Design review of a minibinder against archaeal ATP synthase subunit H

This site on subunit H of the archaeal ATP synthase is a long, largely helical surface where hydrophobic side chains alternate with glutamates and lysines. A binder has to cover the scattered nonpolar patches while accommodating the charges between them. All structures and outcomes here are model predictions, not experimental findings.

Target sequence: MIDEHDFVEEIARVKQAEAEKEKIIFGAKKDAEKILSNASADAKSINEKAMDSAKKAEDSVLEKIRRETEAEEKKILSNAKKEAEKILSMPVPRSAVKKIVQEFGV

Starting binder: GAIEFAKNVVKNFPKGLVELAESGLTIKEVIDKAFELSKNVRKPLLKELEKQVKKGGKESAKNIKAIKKQLKLLIKKLKKFIKILVNS

Co-folded model of the target and the binder:
Amino acid sequence: MIDEHDFVEEIARVKQAEAEKEKIIFGAKKDAEKILSNASADAKSINEKAMDSAKKAEDSVLEKIRRETEAEEKKILSNAKKEAEKILSMPVPRSAVKKIVQEFGV
Amino acid sequence: GAIEFAKNVVKNFPKGLVELAESGLTIKEVIDKAFELSKNVRKPLLKELEKQVKKGGKESAKNIKAIKKQLKLLIKKLKKFIKILVNS
């Protein structure tokens, strides 16, 4: 015959064990949420840094090509002025027109 | 495509150079106008280059290479044109 006092104590132990289990589960859930939040923040930071690096690389490629093209044209112009100094005010001679038509004509 | 666009932009440059040579202008005026024509051809090439650089990827890398080739061809043709004028 189970004493009424012993039965009440057993119910109290079961309730305490359930409360302890819920506390452990809640703590684990909270820890998991913190890990996911930190991982999300890290992923965002990595992506932002990657986008910034890609932007800088894109701008560098464009500027390099622009600068090289402009420098080459300035060099051609400077050399042309130096070599043609005496004849710059003269009209294009027919021999040069013929060569240009031959080289660039259809 | 981007490659065909770049080729078409440069395609009429030689015709423009012939017209300048036949214009009756002085060598200085023809040189100045040839550089202006080159600049006007270069602008749409550089704009298309910018578009391809921003787009990225393997297809864009191929297109960037083709646009750079057309820029080099433009400069090469301009250089040869100037040499003919200067050596006249």
């Amino acid at each position: 015959m189970i004493d009424e006092h012993d039965f009440v104590e057993e119910i109290a132990r079961v309730k305490q064990a359930e409360a302890e289990k819920e506390k452990i589960i809640f703590g684990a859930k909270k820890d998991a949420e913190k890990i996911l939040s930190n991982a999300s923040a890290d992923a965002k930071s990595i992506n932002e840094k990657a986008m910034d690096s890609a932007k800088k690389a894109e701008d560098s490629v464009l500027e390099k090509i622009r600068r090289e093209t402009e420098a080459e044209e300035k060099k051609i112009l400077s050399n042309a002025k130096k070599e043609a100094e005496k004849i710059l005010s003269m009209p294009v001679p027919r021999s040069a027109v013929k060569k240009i038509v031959q080289e660039f004509g259809v | 495509g981007a490659i065909e666009f770049a080729k078409n932009v440069v395609k009429n440059f030689p015709k423009g150079l012939v017209e300048l040579a036949e214009s009756g202008l002085t060598i200085k005026e023809v040189i100045d106008k040839a550089f202006e024509l080159s600049k006007n051809v270069r602008k749409p090439l550089l704009k298309e280059l910018e578009k391809q650089v921003k787009k990225g990827g393997k297809e864009s890398a191929k297109n960037i290479k083709a646009i750079k080739k057309q820029l080099k061809l433009l400069i090469k043709k301009l250089k040869k044109f100037i040499k003919i004028l200067v050596n006249s």

The binder has three helices, and every substitution is made in it.

1. One would expect the variant with Thr26 to Leu and Val86 to Thr to bind about as tightly as the starting design. In the loop after the first helix, Leu26 keeps the contacts with target Ser89 and Met90 and adds Pro91. On the third helix, Thr86 retains target Ala80 and Ala84 but loses Glu83, and binder Lys80 loses its salt bridge to target Glu103. Gains and losses may cancel, and the starting design stays.

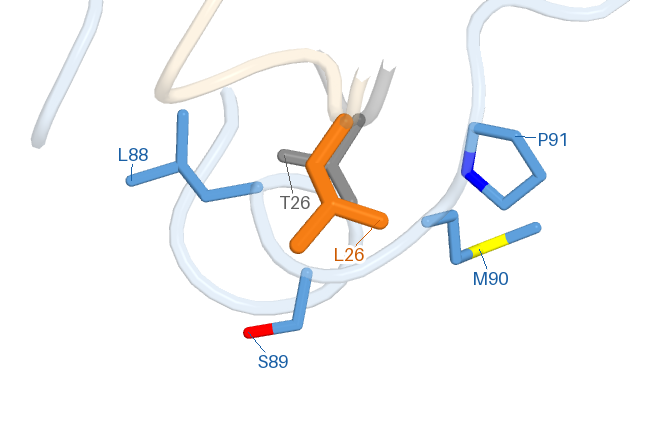
Thr26 to Leu beside target Leu88, Ser89, Met90 and Pro91, with the old side chain gray, the new one orange and target residues blue. Each close-up shows one of several predicted models, with close polar atoms joined by dashes; the text follows the consensus of the predictions, so the two can differ.

2. With Lys28 to Ile and Arg42 to Tyr, both on the second helix, the interface is predicted to bind worse. Lys28 lies against target Leu88, while Arg42 touches target Thr69 and forms a salt bridge with Glu73. Tyrosine cannot supply that charge, a plausible cost, but the variant has no reliably modelled complex to check.

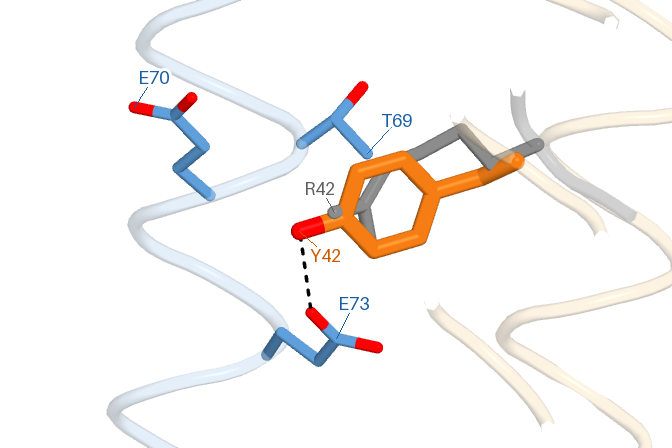
Arg42 to Tyr near target Thr69, Glu70 and Glu73.

3. Val18 to Asn with Glu50 to Asp appears detrimental to predicted binding. Val18, on the first helix, meets target Val101 and Phe104, a nonpolar patch ill suited to an amide. Aspartate may also be too short to reach target Leu62 as Glu50 does. The binder's placement becomes uncertain, so both explanations are inferences.

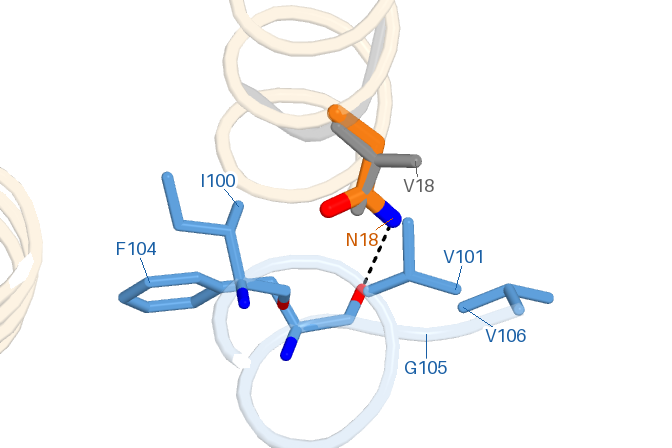
Val18 to Asn near target Ile100, Val101 and Phe104.

4. Lys39 to Glu and Lys83 to Arg together give a far tighter predicted binder, and both are carried forward. Neither position, on the second and third helices respectively, holds a steady target contact before or after. Binder Arg42 gains packing against target Glu73 while binder Ile75 loses it. These small shifts do not explain so large a gain.

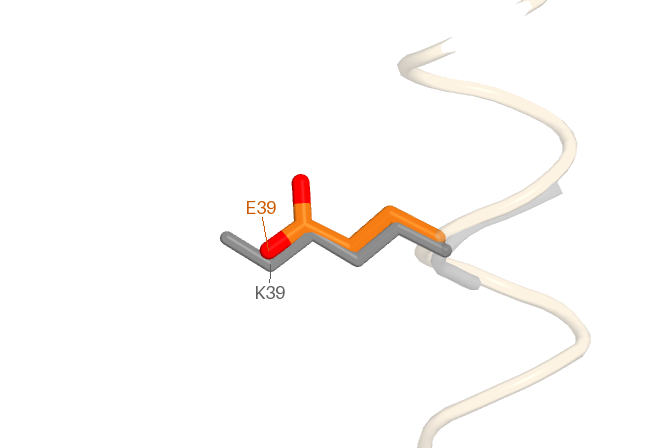
Lys39 to Glu, with no target residue close enough to be drawn.

5. After Pro14 to Glu and Glu22 to Gln, the binder is expected to bind far more loosely than the best design so far. On the first helix, Pro14 rests on target Phe104, whereas Glu22 only grazes target Val97 and Val101. A carboxylate beside the aromatic ring is the likelier problem, though no trustworthy arrangement emerges to confirm it.

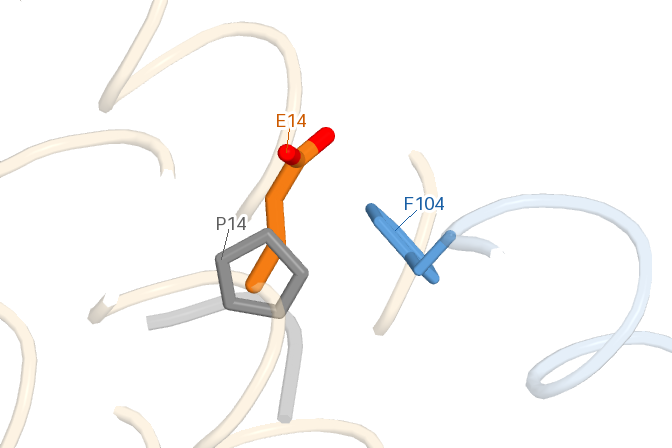
Pro14 to Glu beside target Phe104.

6. Modelled binding deteriorates after Phe35 to Glu and Val86 to Ile. From the second helix, Phe35 spans target Glu73, Ile76 and Leu77; glutamate keeps only Leu77 and may be repelled by Glu73. Ile86 stays on target Ala80 and trades Glu83 for Ala84. Contacts appear elsewhere, but binder Ile84 loses target Ala96 and binder Leu85 loses target Ile100.

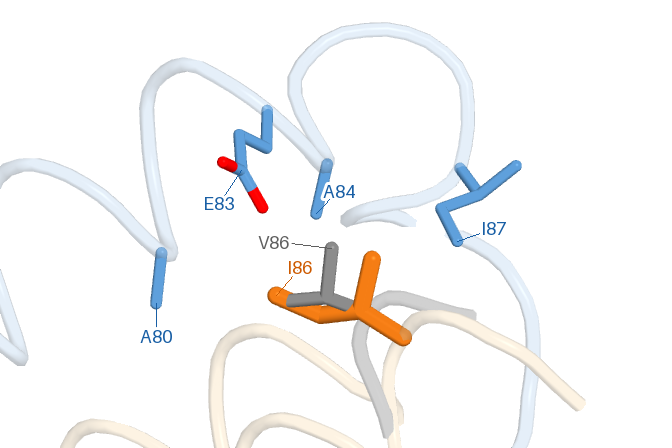
Val86 to Ile near target Ala80, Glu83, Ala84 and Ile87.

7. One would expect Lys28 to Tyr with Ile84 to Gln to bind much more weakly. Ile84, on the third helix, sits against target Ala96, Lys99 and Ile100, where a polar amide probably fits poorly. Tyrosine also puts a bulky ring where Lys28 meets target Leu88. The complex is too uncertain to implicate either.

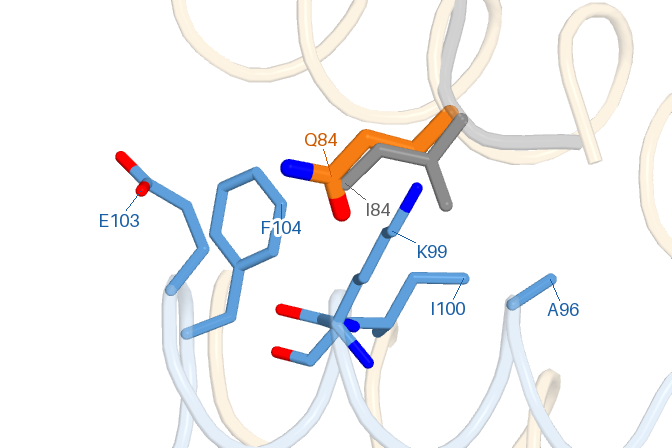
Ile84 to Gln near target Ala96, Lys99, Ile100 and Glu103.

8. For the variant with Ala21 to Ile and Phe35 to Leu, the computed interface binds far worse, and no dependable pose is found. Ala21, on the first helix, already touches target Ile100, so a branched side chain may crowd it. Leucine keeps position 35 hydrophobic but lacks the broad face that Phe35 lays across target Ile76 and Leu77.

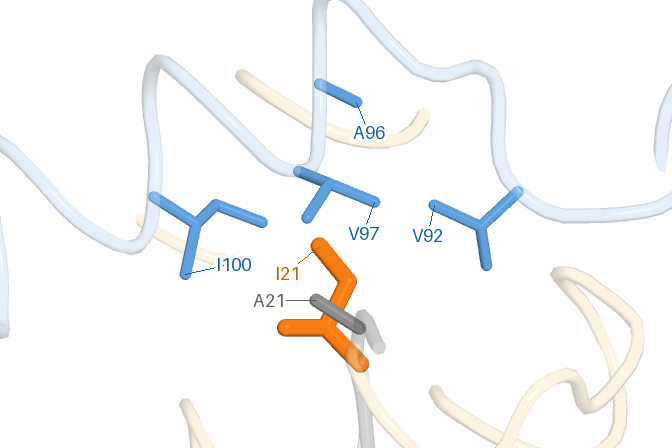
Ala21 to Ile near target Val92, Ala96, Val97 and Ile100.

9. Phe35 to Gln with Lys77 to Phe appears strongly detrimental in the prediction. Gln35 keeps target Leu77 but loses Glu73 and Ile76, while binder Phe77, on the third helix, touches target Phe104 as the lysine does. Acidic, aliphatic and neutral polar replacements of Phe35 have now all accompanied losses, suggesting that the ring matters, although none is tested alone.

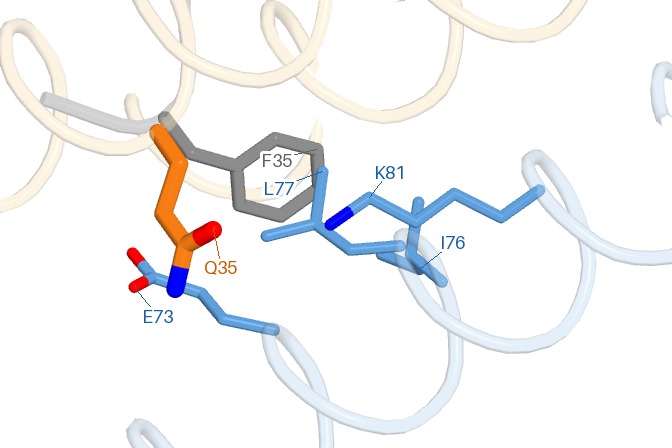
Phe35 to Gln near target Glu73, Ile76, Leu77 and Lys81.

10. The charge reversals Lys28 to Glu and Glu50 to Lys yield a looser predicted binder. Glu28 preserves the packing and backbone hydrogen bond with target Leu88, and Lys50 still meets target Leu62. Elsewhere, binder Arg42 loses packing on target Glu73 and binder Ile82 loses target Ile76. The local contacts do not explain the decline, and the best design so far stands.

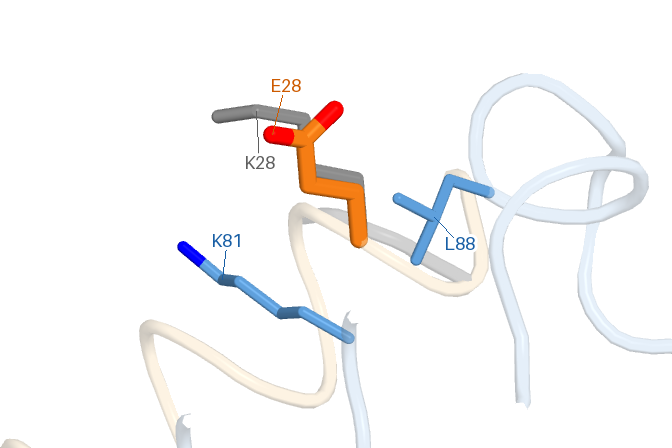
Lys28 to Glu near target Lys81 and Leu88.

11. After Leu25 to Phe and Lys54 to Arg, the binder is predicted to bind tighter, and both substitutions are kept. On the second helix, Lys54 hardly reaches target Glu58, but arginine packs against it and forms salt bridges with Glu58 and Asp59, despite the like charge of target Lys55 nearby. In the loop, Phe25 loses the backbone hydrogen bond to target Val92 and only brushes that residue and Pro91. The guanidinium on the acidic patch is therefore the likelier source of the gain.

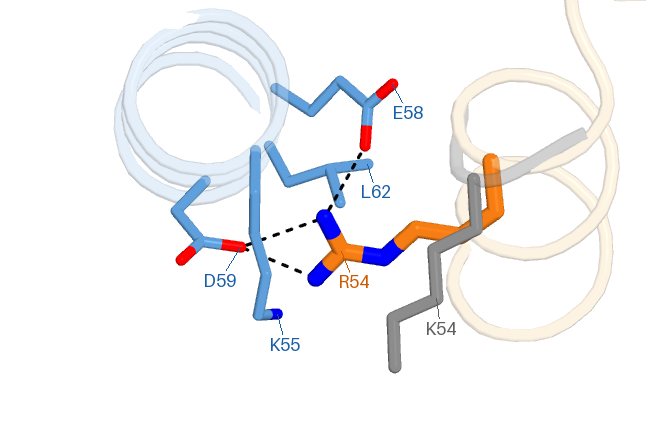
Arg54 in place of Lys54, near target Lys55, Glu58, Asp59 and Leu62.

12. Computed binding improves after Pro14 to Ala, Lys80 to Met and Ile82 to Phe, and all are carried forward. Ala14 still touches target Phe104, and Met80, on the third helix, offers an uncharged chain to the same target Glu103 and Phe104. Nearby, Phe82 adds target Leu77 to the Ile76 and Ala80 contacts, while binder Phe35 shifts from target Ile76 to Lys74. Fuller nonpolar coverage may account for the gain, but no substitution is isolated.

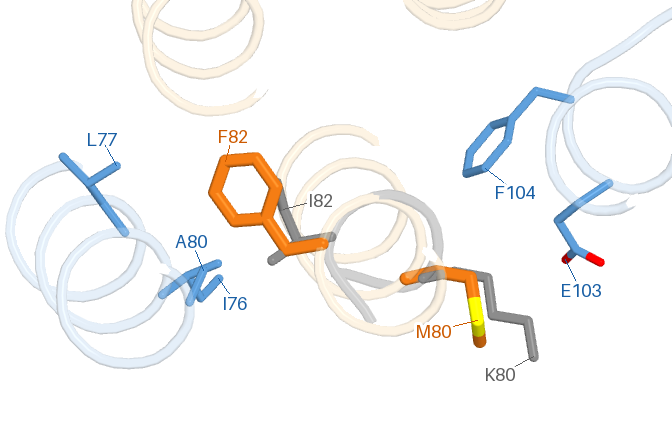
Ile82 to Phe and Lys80 to Met, with target Ile76, Leu77, Ala80, Glu103 and Phe104.

13. One would expect Ala14 to Leu with Ile84 to Trp to bind much more weakly than the best design so far. Leu14 stays on target Phe104, and Trp84 reaches that ring too while losing Ala96. Binder Val18 loses target Val101, and binder Ile75 and Leu78 lose target Glu73. The added bulk may be displacing the helices.

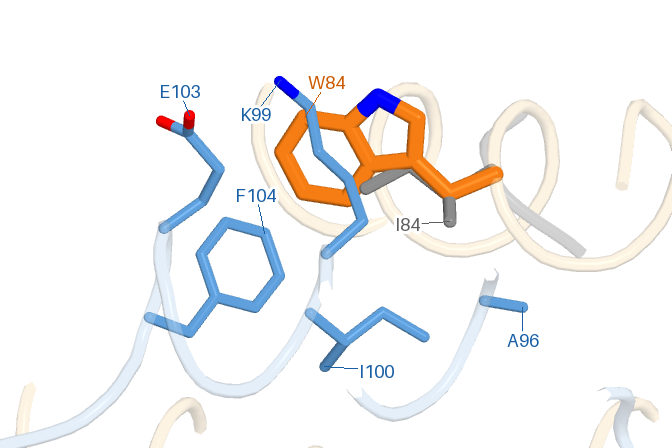
Ile84 to Trp near target Ala96, Lys99, Ile100, Glu103 and Phe104.

14. With Thr26 to Pro, Phe82 to Ile and Val86 to Pro, the interface is predicted to bind far worse and cannot be placed reliably. Proline may distort the loop beside target Ser89, or the helix where Val86 meets target Ala80, Glu83 and Ala84. Ile82 gives up the ring on target Leu77, but earlier designs tolerate isoleucine here, so the prolines are stronger suspects.

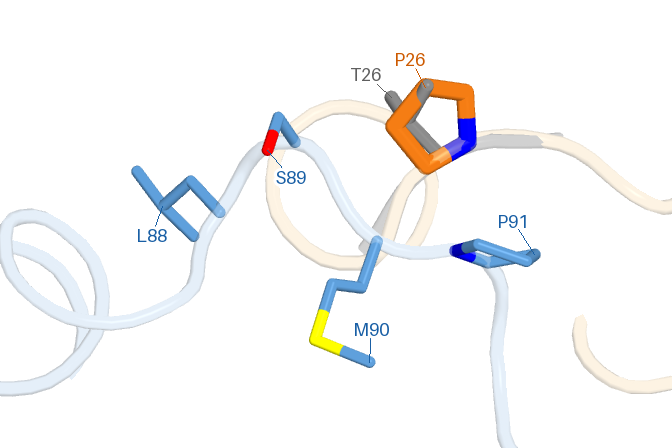
Thr26 to Pro beside target Leu88, Ser89, Met90 and Pro91.

15. Ser38 to Thr, Lys79 to Glu and Phe82 to Ile together appear highly detrimental to modelled binding. A branched threonine could disturb the hydrogen bond from Ser38, on the second helix, to target Glu73. The other substitutions alter side chains covering target Ile76 and bring negative charge toward an acidic stretch. With the pose uncertain, these causes cannot be separated.

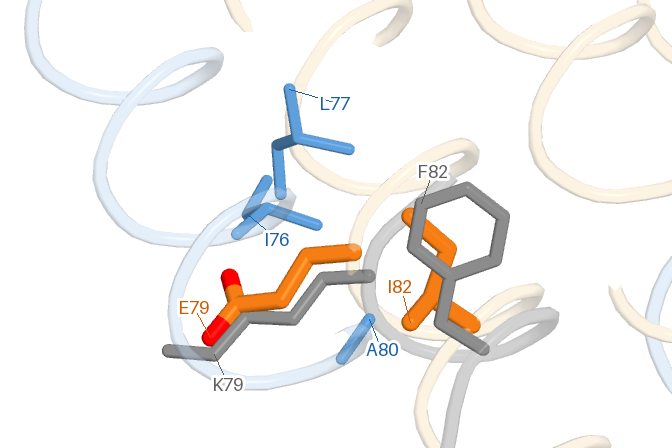
Phe82 to Ile and Lys79 to Glu, near target Ile76, Leu77 and Ala80.

16. Lys79 to Tyr and Phe82 to Glu give a far looser predicted binder, with no convincing bound arrangement. A carboxylate replaces the ring on target Ile76, Leu77 and Ala80, where desolvating it would probably be costly. Tyrosine may also fit against target Ile76 less well than the flexible lysine.

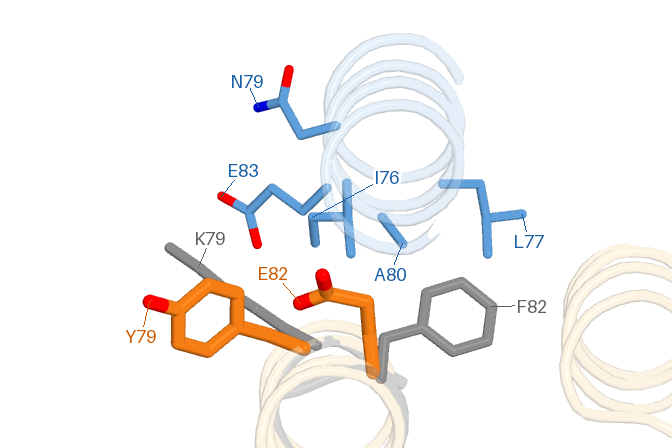
Phe82 to Glu and Lys79 to Tyr, near target Ile76, Leu77, Asn79, Ala80 and Glu83.

The best design overall is variant 12, which retains the substitutions of variants 4 and 11 and is predicted to bind far better than the start.

Final binder: GAIEFAKNVVKNFAKGLVELAESGFTIKEVIDKAFELSENVRKPLLKELEKQVRKGGKESAKNIKAIKKQLKLLIKKLKMFFRILVNS

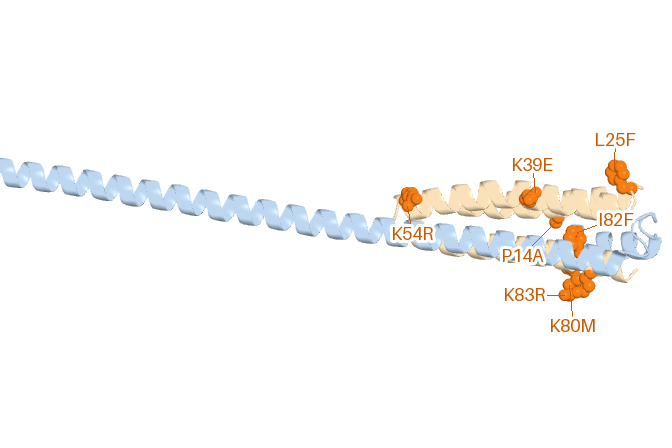
The whole final complex, with the target pale blue, the binder pale orange and side chains that differ from the start as orange spheres.

The predictions favor closely fitted nonpolar packing. Target Ile76, Leu77 and Ala80 suit aromatic cover from binder Phe82, with Phe35 alongside on Leu77. The patch around target Ile100, Val101 and Phe104 takes small residues at binder positions 14 and 21, and hydrophobic ones such as Val18, Met80, Phe81 and Ile84. Binder Ile27 and Lys28 hold the target loop through backbone hydrogen bonds to Met90 and Leu88.

Among polar contacts, the models favor binder Arg42 and Ser38 at target Glu73, and binder Arg54 at target Glu58 and Asp59. Binder Glu39 and Arg83 are worth retaining, though their benefit is unexplained. The predictions discourage charged or polar groups at binder positions 14, 18, 35, 82 and 84, extra bulk at 14, 21 and 84, and proline at 26 or 86. Because substitutions always come in groups, each preference for a single position remains an inference.